# An antibody Fv against ribosomal protein L18e

Our target was the archaeal 50S ribosomal protein L18e: MEKMKHGPENIQTLKLVTKLNKKKGLWRRVSEILCASRRRRPEMNVGRLARVTKAGDIAVLPGKLLSGGEIGHAVTIGCMGASAAAKKKVEAAKGKVVALAVLFEKHADGKGVRLLK

Our starting binder was an antibody Fv: VH: DVQLQESGPSLVKPSQTLSLTCSVTGDSITTDFWSWIRKFPGNRLEYMGYVSVSGTTTYNPSLKSRISITRDTSKNQYYLDLNSVTTEDTATYYCANTRGEYWGQGTLVTVSA VL: DIVLTQSPATLSVTPGNSVSLSCRASQSVGAQLHWYQQKSHESPRLLIKFANRRASGIPSRFSGSGSGTDFTLSINSVETEDFGMYFCQQLKSSSETFGGGTKLEIK

In silico complex, binder last:
Amino acid sequence: MEKMKHGPENIQTLKLVTKLNKKKGLWRRVSEILCASRRRRPEMNVGRLARVTKAGDIAVLPGKLLSGGEIGHAVTIGCMGASAAAKKKVEAAKGKVVALAVLFEKHADGKGVRLLK
Amino acid sequence: DVQLQESGPSLVKPSQTLSLTCSVTGDSITTDFWSWIRKFPGNRLEYMGYVSVSGTTTYNPSLKSRISITRDTSKNQYYLDLNSVTTEDTATYYCANTRGEYWGQGTLVTVSA
Amino acid sequence: DIVLTQSPATLSVTPGNSVSLSCRASQSVGAQLHWYQQKSHESPRLLIKFANRRASGIPSRFSGSGSGTDFTLSINSVETEDFGMYFCQQLKSSSETFGGGTKLEIK
């Protein structure tokens, strides 16, 4: 698959990966996933997010959140992207979908953050 | 860090609209859910409503015909309008993020003729 | 609306002793329950989020437990700074509600 990109997201992704790669543990592993092929980046439906998380969890998905299924508890999730429907479902359960960079800024030590694949 | 400050009148006459402002500093209001809560004499707390990250509002059904919560992202403020107030709306009004991590100091609003 | 019933209404305790405060919901809220402390002339302070997770900066003598309809806030070795009002809040429904509160006072 051709991976030609233009626009600020390419540069912002490179800046993010550089910052994450300087960390140990969780954020280092996130950096490794993002540096691999985009095809290897995980995709996760909201329904699976619900099954693998508990209320109040903080999670990072180094890929895309998709709208399939339902979630009934609050989760804060940082991801590379999310469909509008996925965001609505997470917000309806009083969770938050944030950009992965935003989650990193608030949780740079990685404590209490779960890596989802 | 994140700080919230309520502002507005301390005295409002019956049948008028109570209008309050919450000023938020230290974070953008577009990244969280923001609520209004009030405490009546006698220490009873009442959730009034919130505005979500996406700008969608949800209100306490007991207030739904009288309440409006709006925000101005350029000023980093959000607002409460409560119409047709009575003396039973006398309370201390708080702004807070919905998860309760940050609260304003509260402002006492008295409704009296 | 989901009604939260807190008991006891008032709890008198000597500093150094431990206490438990109860919050009972009229229908299940899962783990979507928070605990707050409010001292005189202060804003509420989040103690426990999502039933059992201490909020940032909260001493380890505070802990929460329970799920569904029955929840407990425990304070081990109460200190003089702990006296005040304690409220539970459910966030499960769109019409969030608070309990009536428990006043913790010095014996």

The site centred on target E91, K94 and K96, with K106 on one flank and the loops around G56 and H73 on the other. Binder residues are labelled heavy or light, and numbering runs sequentially along each chain. Every structure and binding effect here is a model prediction, not an experimental finding.

## The heavy chain around target K94 and K96

We began with heavy T31V and light L91P. The threonine grazed target K96, and the leucine's backbone hydrogen-bonded to target K94. The mutant's predicted affinity fell sharply. No reliable complex emerged; proline may have distorted the loop, though either substitution could have been responsible.

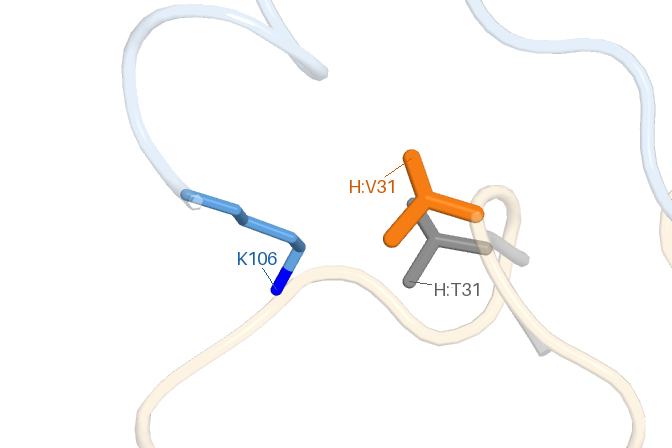
Heavy T31V with target K106, showing the old side chain in gray, the new in orange and the target in blue. Dashes in these pictures mark polar contacts in a single prediction; some don't hold up in repeat predictions, and the text doesn't count them.

Heavy Y50K replaced a ring that lay against target K94. Honestly, this looked like a big step backward in the model. The binder found no convincing placement, perhaps because it had lost the ring and set one positive charge beside another.

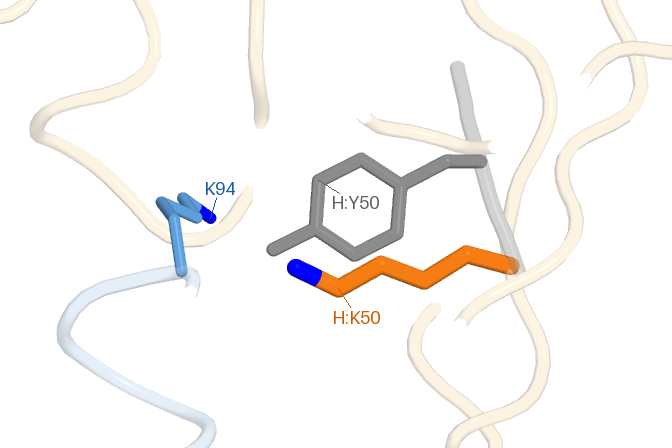
Heavy Y50K with target K94.

Next came heavy F33L, heavy S54D and light R53M. The phenylalanine rested on target E91, K94 and K96, and the serine hydrogen-bonded to E91. The arginine gripped target A55 and G56 and formed a salt bridge with D57. Following these substitutions, the binder was predicted to bind more weakly. Leucine missed K96, aspartate traded E91 for target K88, and methionine kept only G56. The lost polar contacts plausibly contributed.

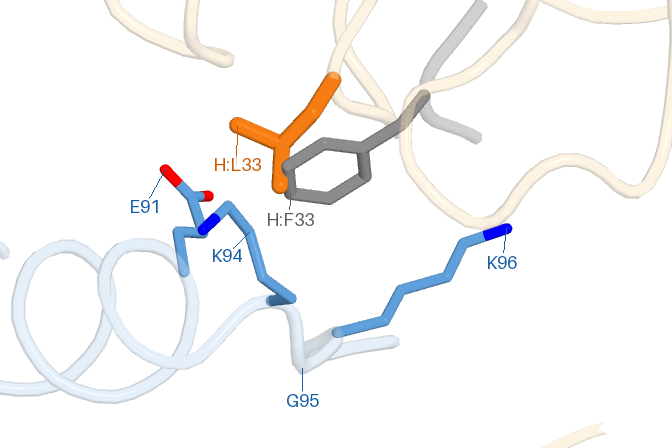
Heavy F33L with target E91, K94, G95 and K96.

Heavy F33S, alone, removed that same ring from target E91, K94 and K96. The model's verdict was much poorer binding. With no dependable structure, we could only suspect that, in this background, serine left a gap.

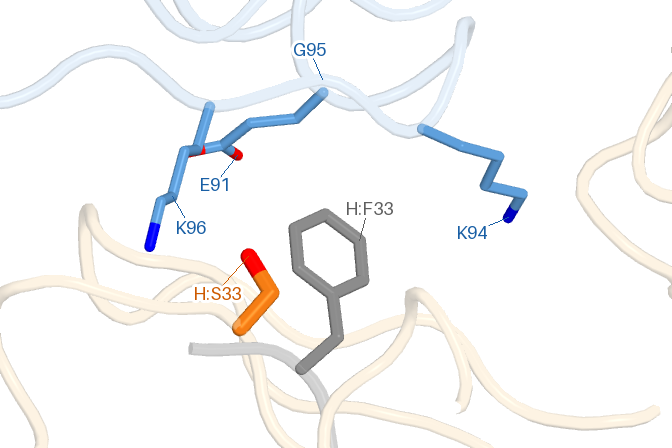
Heavy F33S with target E91, K94, G95 and K96.

Heavy F33Y then added a hydroxyl to the ring, alongside light F50V and light S93D. Light F50 covered target A55, G56 and A74, while the backbone of light S93 bonded to target K94. Seemingly, predicted affinity was far lower than the current lead's, still our starting design. The complex was uncertain; shrinking light F50 was one possible cause.

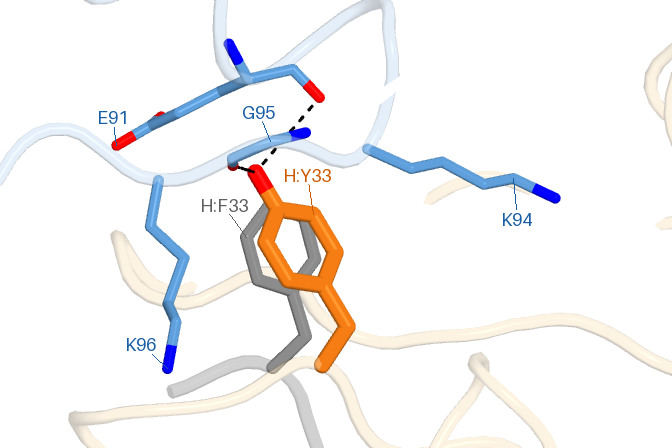
Heavy F33Y with target E91, K94, G95 and K96.

Heavy F33S returned with heavy T57I and light S95N, at positions with no lasting target contact. The affinity prediction was an improvement, and this mutant became the current lead. None of the new side chains held the target, but heavy T31, S52 and V53 settled against target V102, E91 and K96, respectively. Some K94 contacts loosened, and heavy R99 no longer crowded the like-charged K96. Since F33S had fared badly alone, its companions apparently allowed a different fit.

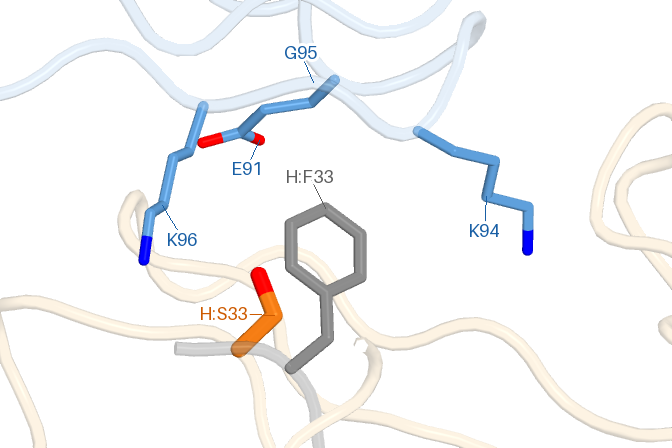
Heavy F33S with target E91, K94, G95 and K96.

## The heavy CDR-H2 loop and its neighbours

On that background came heavy D32Y, heavy S54Y and light S93K. The aspartate paired with target K96, heavy S54 bonded to target E91 through backbone and side chain, and light S93 brushed target K94. Predicted affinity dropped steeply. No trustworthy complex formed, possibly reflecting a lost salt bridge, added bulk or repulsion between lysines.

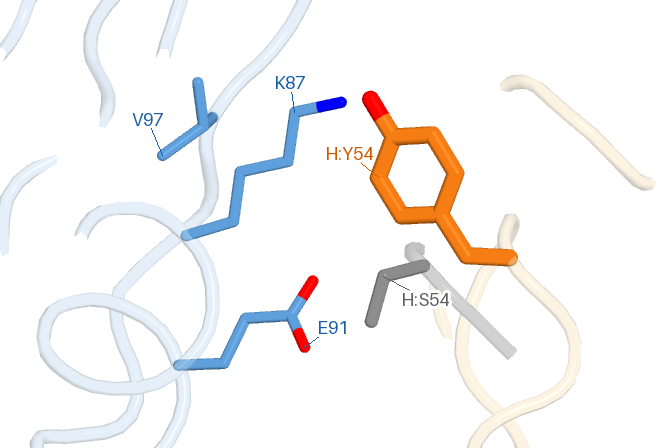
Heavy S54Y, laid onto the earlier design's pose, with target K87, E91 and V97.

Heavy T56D changed a threonine that hydrogen-bonded to target K88. Frankly, the prediction looked like a major setback. Aspartate might have paired with that lysine, yet the model could not place the binder reliably. Repulsion from nearby target E91 was only a guess.

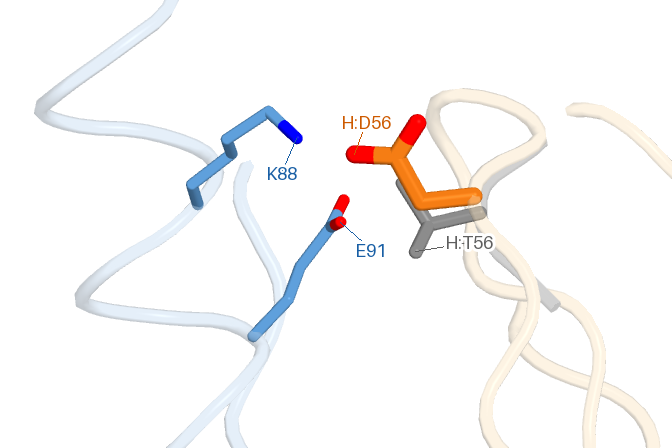
Heavy T56D with target K88 and E91.

Heavy Y50V altered a residue now just skimming target E91 and K94, while light R53M altered the arginine holding target A55, G56 and D57. With both in place, expected binding was weaker. Valine had no lasting contact, and methionine only grazed G56. As before, neutral methionine could not replace the salt bridge, a likely part of the cost.

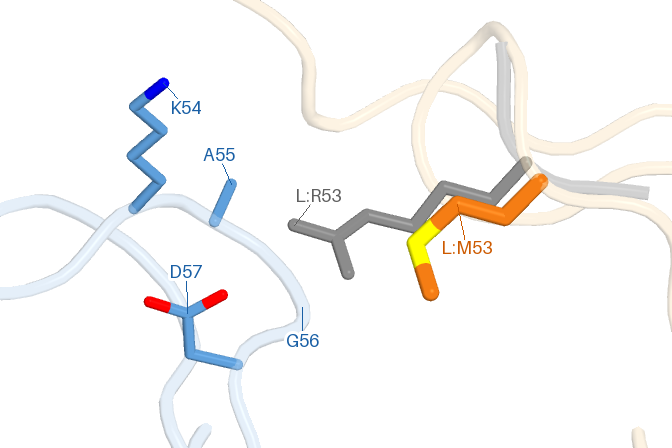
Light R53M with target K54, A55, G56 and D57.

## CDR-H3 and the light chain loops

Heavy T98L changed a residue that made no regular contact with the target. The model had it binding better, and it became the current lead. Leucine lay against target K94, probably suiting the hydrocarbon stem of that lysine. Heavy Y50 and the backbones of light L91 and S93 re-engaged K94, apparently outweighing losses that included heavy T56's bond to target K88.

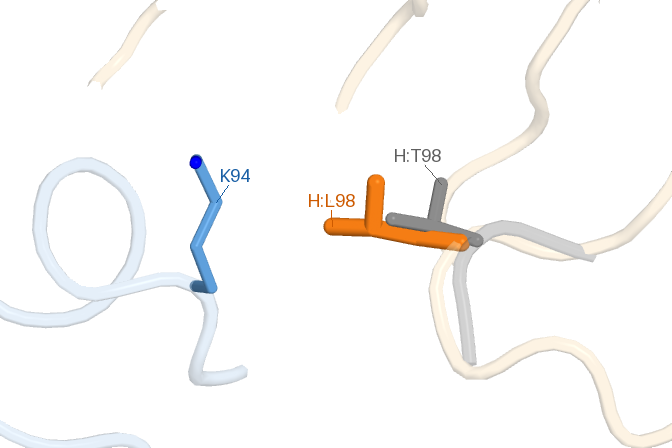
Heavy T98L with target K94.

Then came heavy T31Y, heavy V53D and light R53F. The threonine touched target V102 and bonded to K106, the valine leaned on target K96, and the arginine still held the target's D57 loop. Against the current lead, computed affinity appeared far lower. The placement was unresolved, leaving added bulk, added charge and the missing salt bridge all suspect.

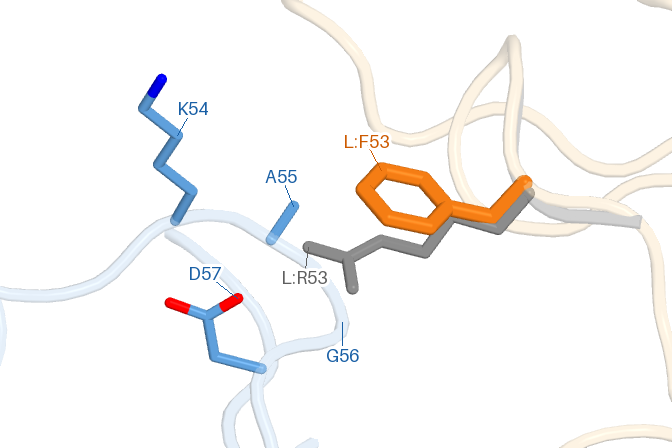
Light R53F, laid onto the earlier design's pose, with target K54, A55, G56 and D57.

Heavy S33A, heavy R99W and light Q32Y followed. The serine had no stable partner, the arginine bonded to target T76, and the glutamine met target H73 and the backbones of A74 and A93. The affinity prediction showed no real departure from the current lead, which we kept. Alanine brushed target K96, tryptophan spread across G56, A74, V75 and K96 and bonded to the K94 backbone, and tyrosine added contacts including G72. Light K92 lost its own bond to G72. The broader contact brought no evident advantage.

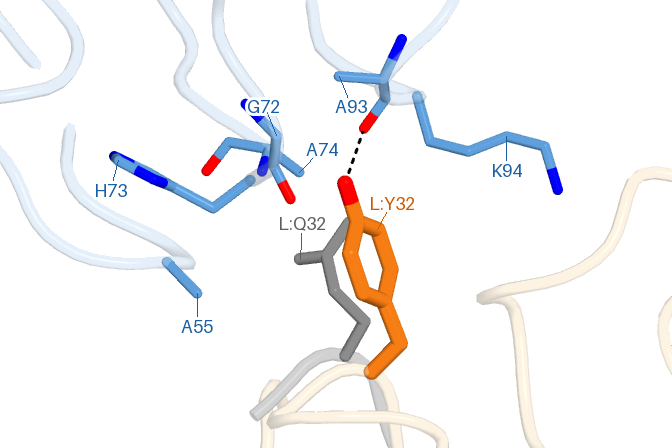
Light Q32Y with target A55, G72, H73, A74, A93 and K94.

Heavy S54G removed a hydroxyl bonded to target E91, while light S94T changed a residue at the fringe of target K94. The mutant's modelled affinity decreased greatly. Glycine kept only the backbone bond, and threonine remained marginal. That pointed to the missing hydroxyl or a floppier loop, although neither substitution was isolated.

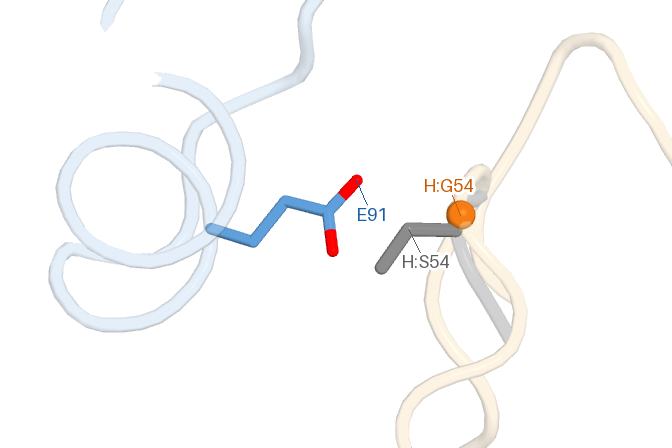
Heavy S54G with target E91.

Light F50H replaced the ring over target A55, G56 and A74, and light E96Q neutralized a salt bridge to target K94. Honestly, this looked like a long step backward in predicted binding. No credible complex emerged; the cause could have been the lost charge pair or a more polar ring on those small residues.

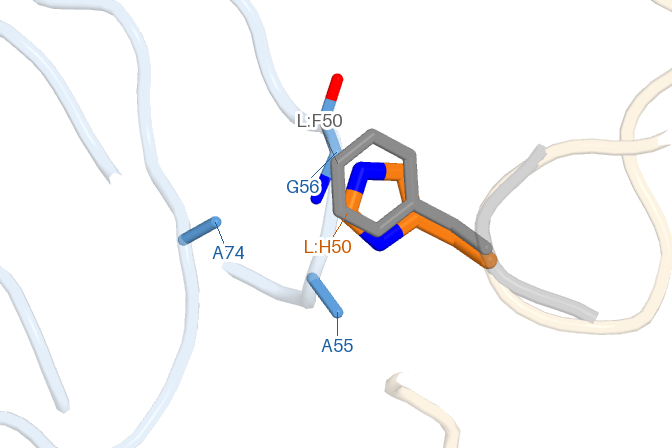
Light F50H, laid onto the earlier design's pose, with target A55, G56 and A74.

Heavy R99Y replaced the arginine bonded to target T76, and light S93G trimmed a residue whose backbone bonded to target K94. After these substitutions, the binder was predicted to bind more strongly, and it became the current lead. Tyrosine lay along target K96 and bonded to the K94 backbone, while glycine kept the existing bond. A neutral ring plausibly suited these lysines, but tryptophan had made similar contacts in a mutant with no gain, so glycine may have shared the credit.

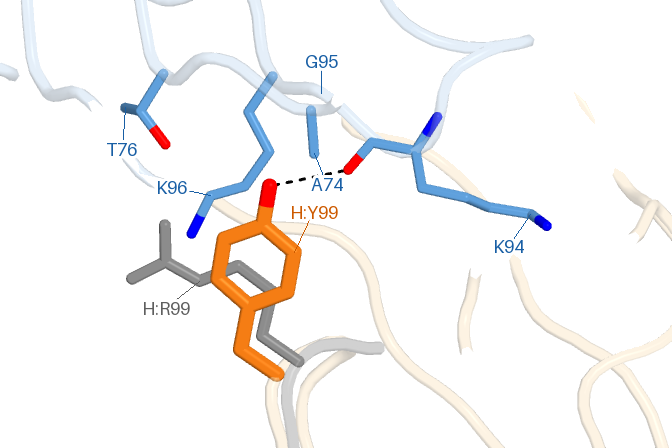
Heavy R99Y with target A74, T76, K94, G95 and K96.

Light Q32K, G93Y and S94Q came together. The glutamine contacted target H73 and A74, the glycine bonded to target K94, and the serine brushed it. The model scored this as poorer binding. Lysine bonded to target G72 and A93 but left A74, and light K92 lost G72. The other new residues only grazed K94, suggesting that bulk at light 93 disturbed its backbone bond.

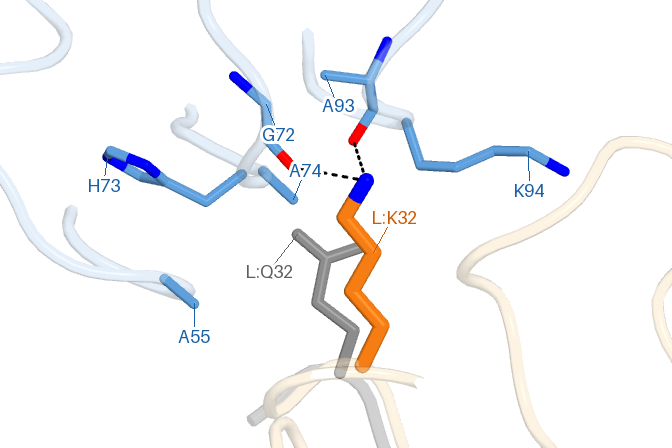
Light Q32K with target A55, G72, H73, A74, A93 and K94.

Heavy D32H, S54K and Y99H changed the salt bridge to target K96, the hydrogen bonding to E91, and the ring beside K94 and K96. Relative to the current lead, expected affinity seemed much lower. The model offered no dependable arrangement, perhaps because several anchors changed at once.

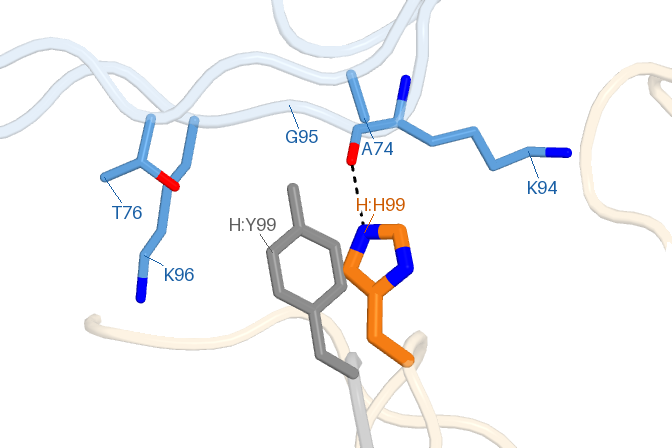
Heavy Y99H with target A74, T76, K94, G95 and K96.

Heavy Y50E and Y99E replaced the rings against target K94 and K96 with acids. The affinity prediction was a steep decline. The binder adopted a different pose, with the glutamates pairing with target K22 and K15, respectively. Opposite charge apparently could not substitute for the rings' fit.

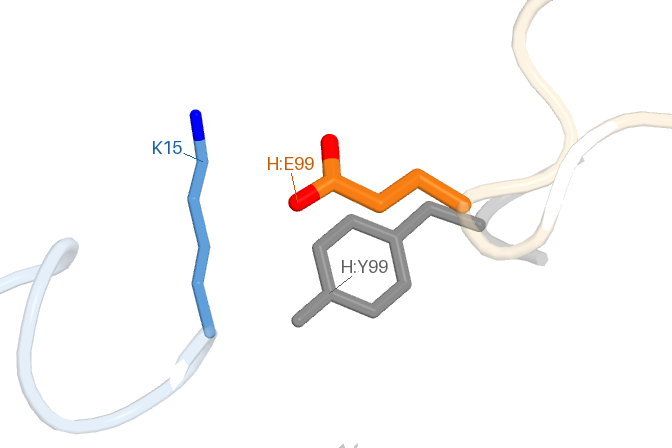
Heavy Y99E with target K15, the old binder laid onto the new pose.

## What the target wants

The best design carried heavy F33S, T57I, T98L and R99Y with light S93G and S95N, and was predicted to bind far better than the start: VH: DVQLQESGPSLVKPSQTLSLTCSVTGDSITTDSWSWIRKFPGNRLEYMGYVSVSGTITYNPSLKSRISITRDTSKNQYYLDLNSVTTEDTATYYCANLYGEYWGQGTLVTVSA VL: DIVLTQSPATLSVTPGNSVSLSCRASQSVGAQLHWYQQKSHESPRLLIKFANRRASGIPSRFSGSGSGTDFTLSINSVETEDFGMYFCQQLKGSNETFGGGTKLEIK

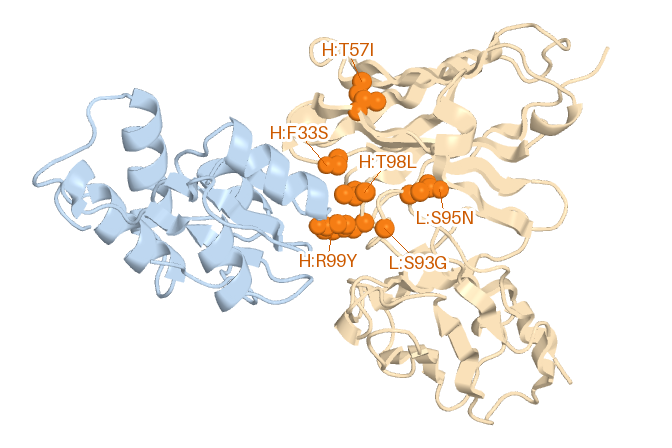
The final complex, with the target pale blue, the binder pale orange and the changed side chains as orange spheres.

The predictions favored surrounding target K94 and K96 with uncharged side chains: tyrosines at heavy 50 and 99, and valine at heavy 53. Leucine at heavy 98 also helped, although its K94 contact was not evident in the final model. Light 91 and 93 bonded to K94 through their backbones, with a small residue apparently preferred at 93.

Around that centre, the favored design paired heavy D27 with target K106, heavy D32 with target K96, and light R53 with target D57. Heavy S52 and S54 offered hydroxyls to target E91, and heavy T31 met target V102 and K106. Light F50 covered target A55, G56 and A74, while light Q32 and K92 held the target's G72–A74 loop. Much of this support came from combined substitutions, so individual roles remained inferred.

The predictions argued against charges at heavy 50, aspartate at heavy 56, and giving up light R53 or heavy S54. They favored serine at heavy 33 only alongside its companion substitutions, and they did not reward extra contact for its own sake.